# Editing a nanobody against a bacterial SCP domain-containing protein

The target is a bacterial SCP domain-containing protein: MQSEWANRKLAPVFDEAIRQTINSLTVQPGSDEKINLTFKINNATAKPNYETEMLQMINTERQKRGLKPLVADPEMLQVARNHSQDMFAKGYFAHDDLEGKDPFDRMRAANIHFETAGENLALAQTVEIAHVNLMNSPGHRANILNPSFGRVGIGILDGGFYGLMISQEFRN

The starting nanobody is: QVQLQESGGGLVQAGGSLRLSCAASGNISGIFYMGWYRQAPGKEREFVAAIERSGRTNYADSVKGRFTISRDNAKNTVYLQMNSLKPEDTAVYYCASIDEDYWGQGTQVTVSS

The predicted pose of the binder on its target:
Amino acid sequence: MQSEWANRKLAPVFDEAIRQTINSLTVQPGSDEKINLTFKINNATAKPNYETEMLQMINTERQKRGLKPLVADPEMLQVARNHSQDMFAKGYFAHDDLEGKDPFDRMRAANIHFETAGENLALAQTVEIAHVNLMNSPGHRANILNPSFGRVGIGILDGGFYGLMISQEFRN
Amino acid sequence: QVQLQESGGGLVQAGGSLRLSCAASGNISGIFYMGWYRQAPGKEREFVAAIERSGRTNYADSVKGRFTISRDNAKNTVYLQMNSLKPEDTAVYYCASIDEDYWGQGTQVTVSS
């Protein structure tokens, strides 16, 4: 079973040599783990076409299993983009930001209402790599395939050489 | 490897009830959602109900209020209580681990008018 390799924290050797070759980086949903990046990017640009593409990949997975497709959520999109930008700008990769706010805190600060919500994060060279690795991780796949979710905001910032910073913000 | 074994199917008159069982064995630690699907002859397989580890449930509109999914964690078993059955509920019912894509062999439910 390949379930945990994509969710492993990058080993130290992975951090320094692999930043040029990072295939994918994730942290488990709900984890308080933080990964310090060796770079900061203040001018990464949002990629709406990649955000749309990733939503289509998610909905392909859901459709295969008879689940409702997720609807793009403009409010969650802004939460997702803001977190992806914050992680690039401040050089970290984590669900909790550097002020200790978790994804639910950020959603509430944006006045977003939910009965249930979730977050997946990825740093990867392509949307396809990110998607495959998230689907190969039981916790991340559970968010993508949650029967109770109906909406998602996907925020993808292009860090050029350093890859795509991806936040997926799910709610009912 | 996860094995799912359904039981409890059969023939029942319209308005009647059946309870399906799905026993799960193997390495079930990565499974977040267990559920039921059904497939009538000549139709695509359709979602019926799901239950999360937390106990939260989700139902297709066509069965809401009539069917109840539940679980017994000590037995690693998921149940589908089907009440007020209609002929259109006739199908092969499959247990599945929705997020891990494991499927049972199916059990026939036939609802006669």

Every structure and outcome here comes from comparing computer predictions, with nothing measured in the lab.

## Glu52Ser and Arg56Ile

Problem: In the binder's CDR2 loop, Glu52 hydrogen-bonds to target Ser148, while Arg56 grazes target Glu115, Thr116 and Ser148. Glu52Ser with Arg56Ile would impair predicted recognition. True?

Solution: True, predicted recognition is badly impaired. No reliable pose emerges, so the starting design remains the incumbent, our best so far. It may depend on that hydrogen bond in this sequence context.

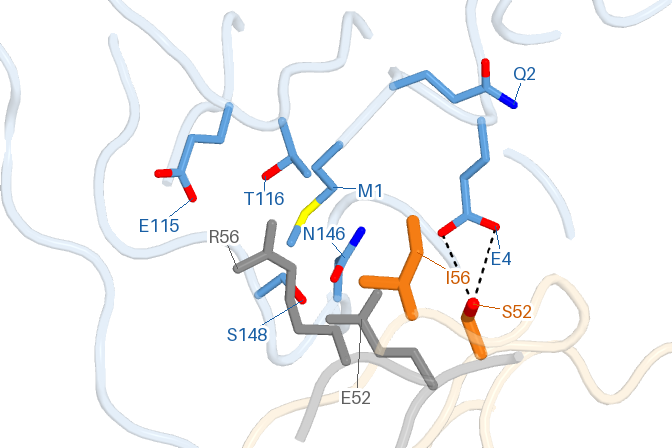
Arg56Ile and Glu52Ser near target Glu115, Thr116 and Ser148, with old side chains gray, new ones orange and target residues blue. Here and below, any dashes link polar atoms that lie close in one sampled model; a bond that most other predictions lack is treated as absent in the text.

## Glu100Trp and Asp101Leu

Problem: In CDR3, binder Glu100 forms a salt bridge with target Arg141, and binder Asp101 brushes target Arg65. Would Glu100Trp with Asp101Leu make predicted binding worse or better?

Solution: Far worse. The variant cannot be placed with confidence. Removing two negative charges beside target arginines probably sacrifices useful attraction.

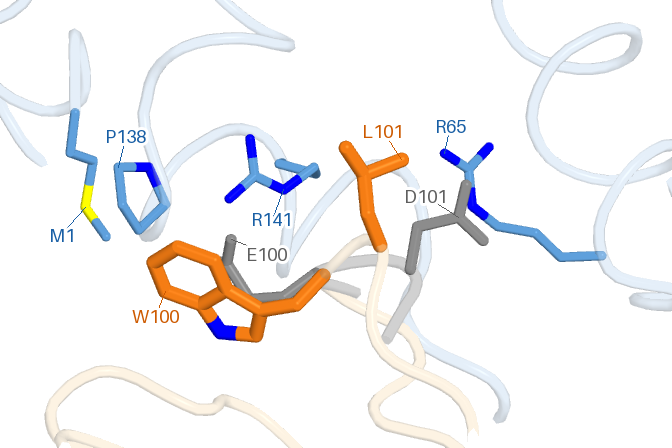
Glu100Trp and Asp101Leu laid onto the earlier pose, near target Arg65, Pro138 and Arg141.

## Gly30Asn and Asn58Thr

Problem: Binder Gly30, in CDR1, skims target Pro138. Binder Asn58, in CDR2, rests on target Pro147 and hydrogen-bonds to its backbone. Is the variant with Gly30Asn and Asn58Thr predicted to bind more tightly than the incumbent?

Solution: Yes, and both edits carry forward. Asn30 settles against target Pro138, while Thr58 keeps the Pro147 contact and hydrogen-bonds to target Ser148 instead. Binder Arg56 also comes to rest on target Thr116. The added packing may explain the gain, though neither edit can claim it alone.

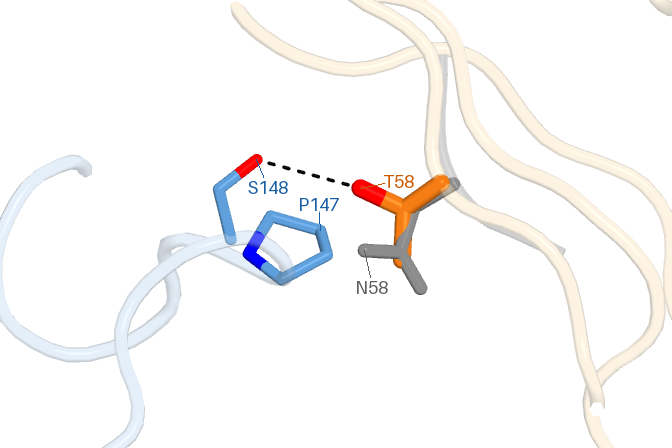
Asn58Thr beside target Pro147 and Ser148.

## Glu52Ser and Glu100Met

Problem: Binder Glu52 hydrogen-bonds to target Ser148, and binder Glu100 pairs with target Arg141. Glu52Ser with Glu100Met would impair predicted recognition. True?

Solution: True, and severely, with no dependable pose. Serine has less reach than glutamate and methionine cannot form a salt bridge, so two polar links may disappear together.

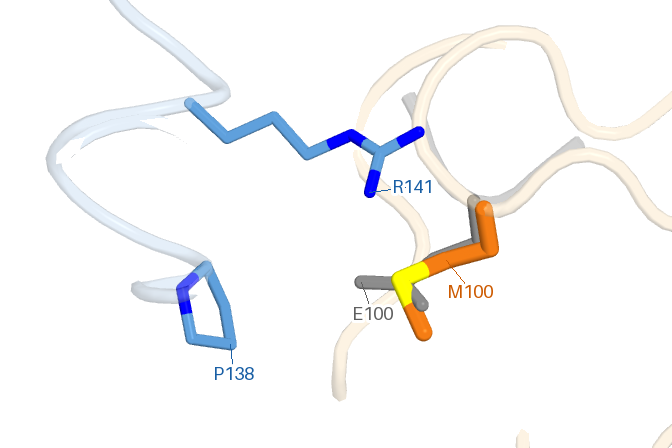
Glu100Met beside target Pro138 and Arg141.

## Tyr33Asp and Arg56Tyr

Problem: Binder Tyr33, in CDR1, lies against target Ala142, Asn146 and Pro147, hydrogen-bonding to Asn146 and the Ala142 backbone. Binder Arg56 leans on target Thr116. Would Tyr33Asp with Arg56Tyr make predicted binding worse or better?

Solution: Worse. The nanobody adopts a different pose, with Asp33 forming salt bridges to target Arg65 and Arg141, and Tyr56 meeting target Pro147. These new charge pairs apparently cannot make up for the arrangement built around the aromatic ring.

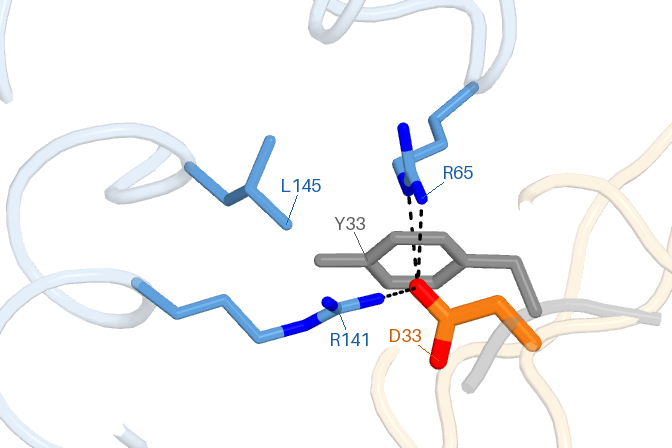
Tyr33Asp near target Arg65, Arg141 and Leu145, with the old binder laid onto the new pose.

## Arg56Tyr and Asp99Tyr

Problem: Binder Arg56 contacts target Thr116, and binder Asp99, in CDR3, hydrogen-bonds through its backbone to target Arg141. Is the variant with Arg56Tyr and Asp99Tyr predicted to bind more tightly than the incumbent?

Solution: No, much less tightly, and its placement is uncertain. Tyrosine could in principle keep a backbone bond, so added bulk or the loss of negative charge near target Arg141 is a likelier cause.

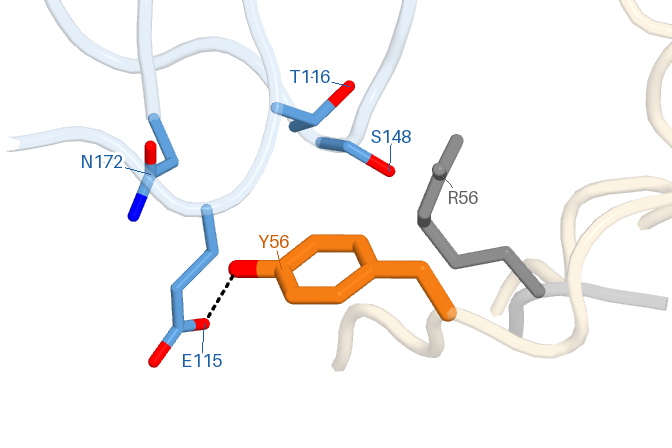
Arg56Tyr near target Glu115, Thr116 and Ser148.

## Glu52Thr and Asp99Arg

Problem: Binder Glu52 hydrogen-bonds to target Ser148, as the backbone of binder Asp99 does to target Arg141. Glu52Thr with Asp99Arg would impair predicted recognition. True?

Solution: True, predicted recognition suffers. The nanobody moves to another surface, where Thr52 contacts target Phe161 and hydrogen-bonds to target Gln125, and Arg99 lies against target Arg19. Reversing a charge beside target Arg141 may make the original site less welcoming.

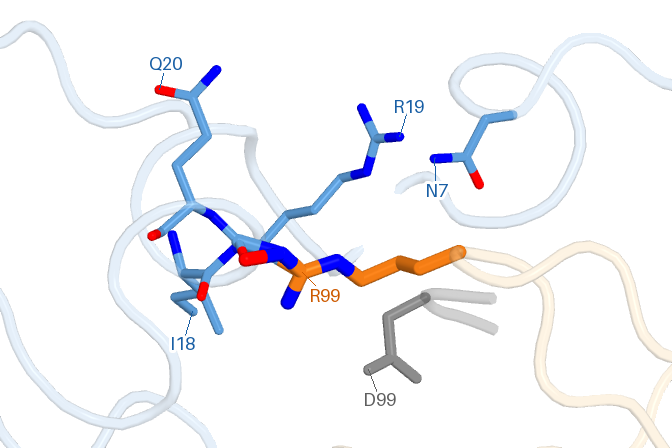
Asp99Arg near target Ile18, Arg19 and Gln20, with the old binder laid onto the new pose.

## Thr58Asn and Glu100Ile

Problem: Binder Thr58 touches target Pro147 and hydrogen-bonds to target Ser148, while binder Glu100 pairs with target Arg141. Would Thr58Asn with Glu100Ile make predicted binding worse or better?

Solution: Worse. Asn58 keeps the proline contact without the hydrogen bond, Ile100 only grazes target Arg141, and binder framework residue Phe47 loses its contact with target Leu67. Any of these losses could contribute.

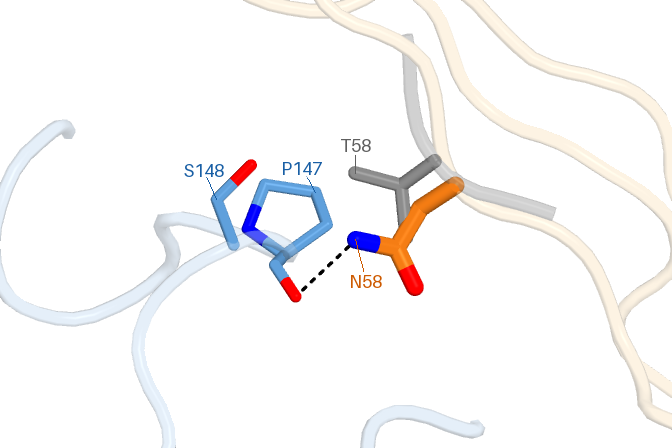
Thr58Asn beside target Pro147 and Ser148.

## Phe32Met and Glu52Arg

Problem: Binder Phe32, in CDR1, covers Pro138, Gly139 and Ala142 on a target helix, and binder Glu52 hydrogen-bonds to target Ser148. Is the variant with Phe32Met and Glu52Arg predicted to bind more tightly than the incumbent?

Solution: No, far less tightly, with no trustworthy pose. A flat ring may suit those small helix residues better than flexible methionine does, but the charge reversal could equally be responsible.

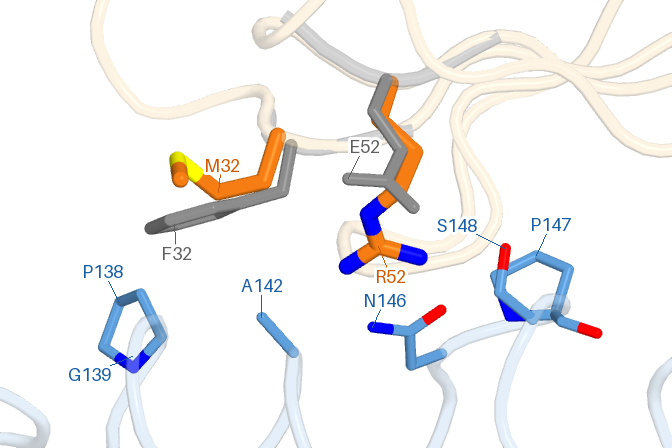
Phe32Met and Glu52Arg laid onto the earlier pose, near target Pro138, Gly139, Ala142 and Ser148.

## Asn30Asp and Tyr33Gln

Problem: Binder Asn30 rests on target Pro138, and binder Tyr33 spans target Ala142, Asn146 and Pro147. Asn30Asp with Tyr33Gln would impair predicted recognition. True?

Solution: True, by a wide margin, and the pose is unresolved. Glutamine can form hydrogen bonds but lacks a broad ring, which may be what this patch needs. The new charge at binder position 30 could also play a part.

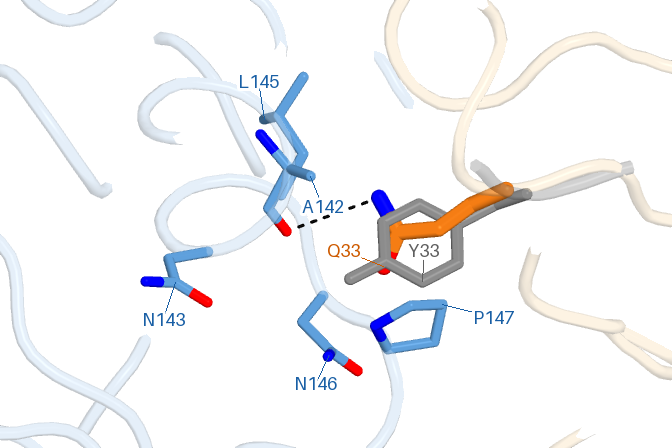
Tyr33Gln near target Ala142, Asn146 and Pro147.

## Asn30Gly and Glu52Ser

Problem: Binder Asn30 contacts target Pro138, and binder Glu52 hydrogen-bonds to target Ser148. Would Asn30Gly with Glu52Ser make predicted binding worse or better?

Solution: Much worse. No convincing complex forms in the prediction. Shortening both side chains plausibly removes support from CDR1 and CDR2 at once.

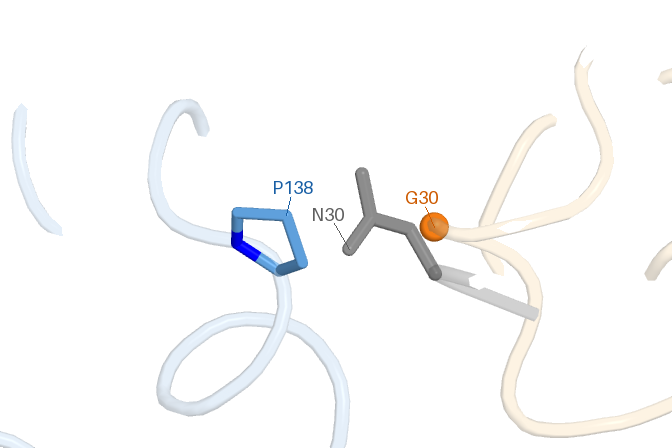
Asn30Gly beside target Pro138.

## Asn30Arg and Glu52Tyr

Problem: Binder Asn30 and Glu52 still meet target Pro138 and Ser148, respectively. Is the variant with Asn30Arg and Glu52Tyr predicted to bind more tightly than the incumbent?

Solution: No, far less tightly, and there are no reliable contacts to inspect. Both side chains grow and the binder becomes more positive, which may suit this arginine-bearing site poorly.

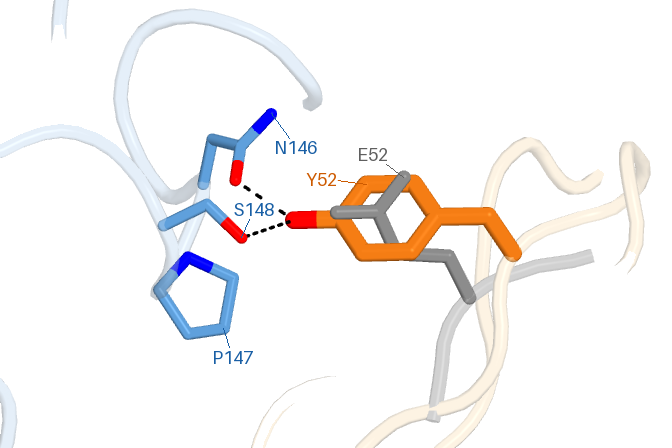
Glu52Tyr near target Asn146, Pro147 and Ser148.

## Tyr33Phe and Ser54Asp

Problem: Binder Tyr33 sits against target Ala142, Asn146 and Pro147, hydrogen-bonding to Asn146 and the Ala142 backbone. Binder Ser54, in CDR2, has no lasting target contact. Tyr33Phe with Ser54Asp would impair predicted recognition. True?

Solution: Not true; predicted recognition improves, and this variant becomes the incumbent. Phe33 keeps the same packing without the hydrogen bonds, suggesting that the ring matters more than the hydroxyl. Asp54 finds no stable partner. The contacts do not explain the gain, which could come from either edit.

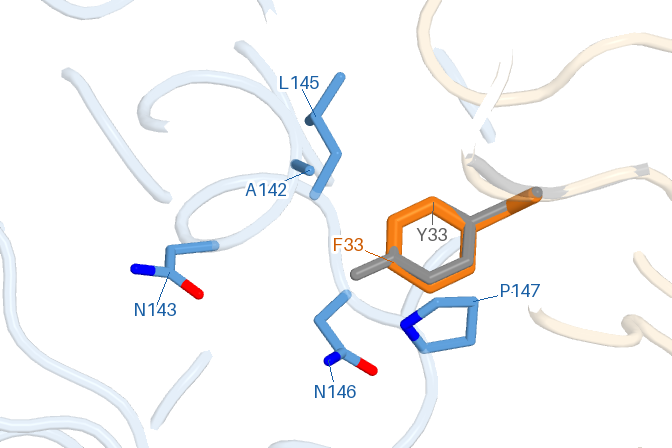
Tyr33Phe near target Ala142, Asn146 and Pro147.

## Arg56Asn and Thr57Ile

Problem: Binder Arg56 leans on target Thr116, while its CDR2 neighbor Thr57 brushes target Ser148. Would Arg56Asn with Thr57Ile make predicted binding worse or better?

Solution: Far worse, with no settled pose. Short, polar asparagine may fail to replace the packing offered by arginine's long carbon chain, though an effect of Ile57 cannot be excluded.

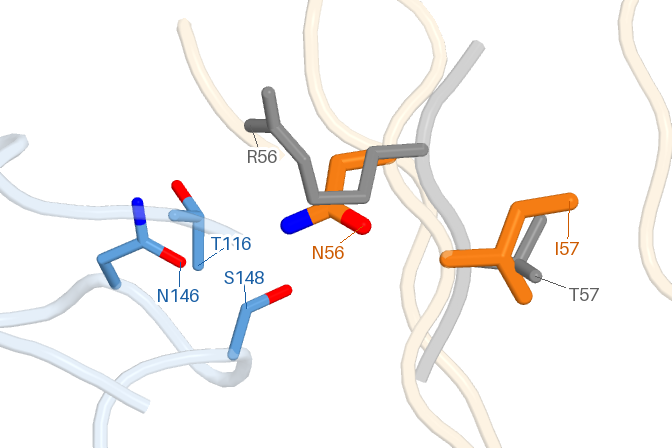
Arg56Asn and Thr57Ile laid onto the earlier pose, near target Thr116, Asn146 and Ser148.

## Phe32Tyr and Glu100Trp

Problem: Binder Phe32 covers target Pro138, Gly139 and Ala142. In this incumbent, binder Glu100 only skims target Pro138 and Arg141. Is the variant with Phe32Tyr and Glu100Trp predicted to bind more tightly?

Solution: No, less tightly. Tyr32 keeps the helix contacts and Trp100 presses against target Pro138 and Arg141, so lost packing does not explain the decline. Burying a hydroxyl or removing an acid near the arginine might.

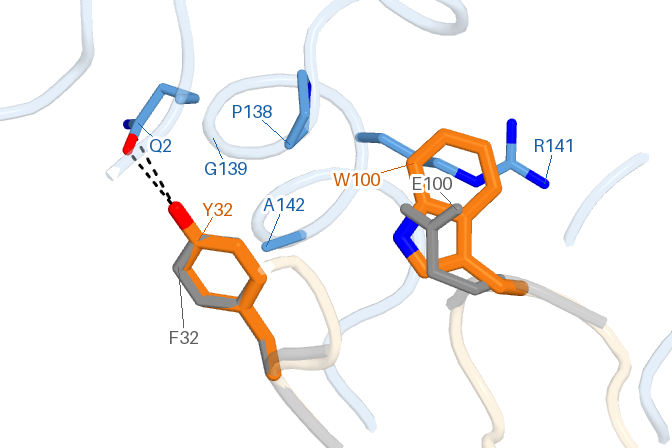
Phe32Tyr and Glu100Trp near target Pro138, Gly139, Arg141 and Ala142.

## Glu52Ser and Arg56Ile

Problem: Binder Glu52 now grazes target Asn146, and binder Arg56 rests on target Thr116. On this incumbent, Glu52Ser with Arg56Ile would impair predicted recognition. True?

Solution: Not true; predicted recognition improves, and both edits carry forward. Ile56 lies against target Thr116, whose methyl group may suit a hydrophobic partner. Ser52 has no persistent contact, and binder Thr58 loses its hydrogen bond to target Ser148.

The same pair fares very badly in the starting design, so its effect depends on the edits adopted since. One plausible reason is that Glu52 has already given up its bond to target Ser148, making it cheaper to replace.

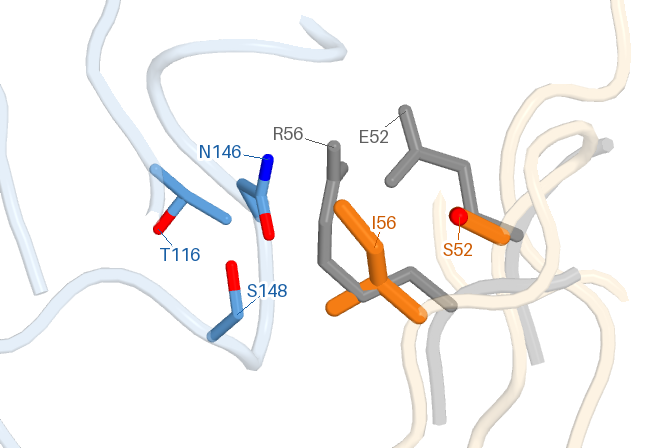
Arg56Ile and Glu52Ser near target Thr116, Asn146 and Ser148.

## Phe32Trp and Ile56Asn

Problem: Binder Phe32 lies over target Pro138, Gly139 and Ala142, and binder Ile56 contacts target Thr116. Would Phe32Trp with Ile56Asn make predicted binding worse or better?

Solution: Much worse, leaving the pose in doubt. Tryptophan may be too large for the helix patch, and asparagine may again be a poor partner for target Thr116.

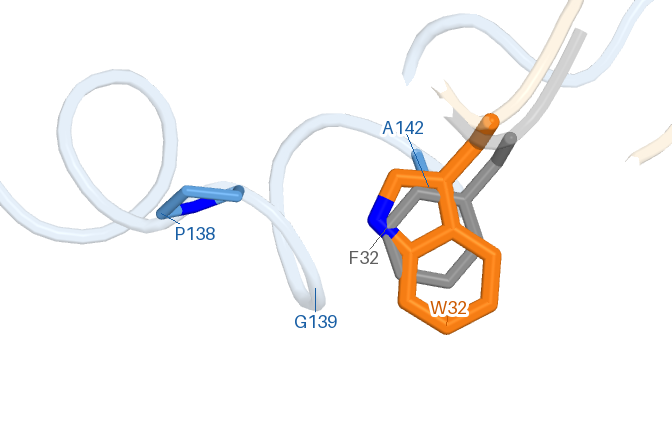
Phe32Trp beside target Pro138, Gly139 and Ala142.

## Phe33Met and Asp101Ser

Problem: Binder Phe33 spans target Ala142, Asn146 and Pro147, while binder Asp101 now forms a salt bridge with target Arg65. Is the variant with Phe33Met and Asp101Ser predicted to bind more tightly than the incumbent?

Solution: No, far less tightly. The pose shifts, with Met33 retaining only target Pro147 and Ser101 hydrogen-bonding to target Arg141. Binder Asn30 and Phe32 leave target Pro138, and Phe32 also leaves target Gly139.

Binder Phe47 gains a backbone hydrogen bond with target Arg65 and contact with target Pro147, and binder Thr58 regains its bond to target Ser148. These gains apparently cannot offset the lost CDR1 packing and salt bridge.

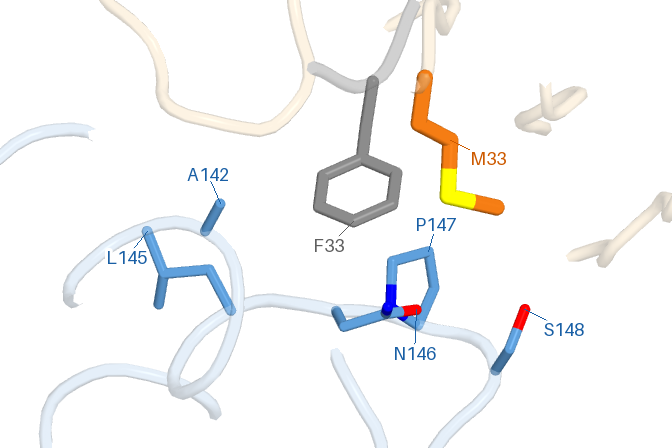
Phe33Met near target Ala142, Asn146 and Pro147.

## What this target wants from a binder

The best design overall carries Gly30Asn, Tyr33Phe, Glu52Ser, Ser54Asp, Arg56Ile and Asn58Thr. It has a confidently modelled interface and is predicted to bind far better than the start.

Its sequence is: QVQLQESGGGLVQAGGSLRLSCAASGNISNIFFMGWYRQAPGKEREFVAAISRDGITTYADSVKGRFTISRDNAKNTVYLQMNSLKPEDTAVYYCASIDEDYWGQGTQVTVSS

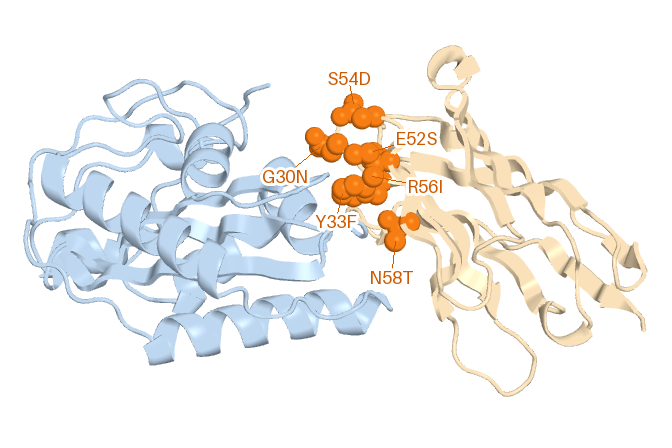
The final complex, with the target pale blue, the binder pale orange and side chains that differ from the start as orange spheres.

Because edits come in pairs, preferences at single positions are inferences. The predictions favor phenylalanine at binder positions 32 and 33, the first over target Pro138, Gly139 and Ala142, the second across Ala142, Asn146 and Pro147. Binder Asn30 extends this surface at target Pro138.

In CDR2, they favor compact packing groups: Ala50 and Thr58 against target Pro147, and Ile56 against target Thr116. Ile56 and Ser52 are favored together only with the other adopted edits in place, and the final design has no hydrogen bond to target Ser148.

In CDR3, they favor acids facing the target's arginines. Binder Glu100 and the Asp99 backbone engage target Arg141, and binder Asp101 pairs with target Arg65. Binder Tyr37 also holds Arg65, while binder Phe47 and Ile98 cover target Leu67, though alternatives to these residues are untested.

The predictions disfavor variants that remove or enlarge the CDR1 rings, put asparagine or tyrosine at binder position 56, or strip negative charge from CDR3. They also suggest retrying a rejected edit once the surrounding contacts have changed.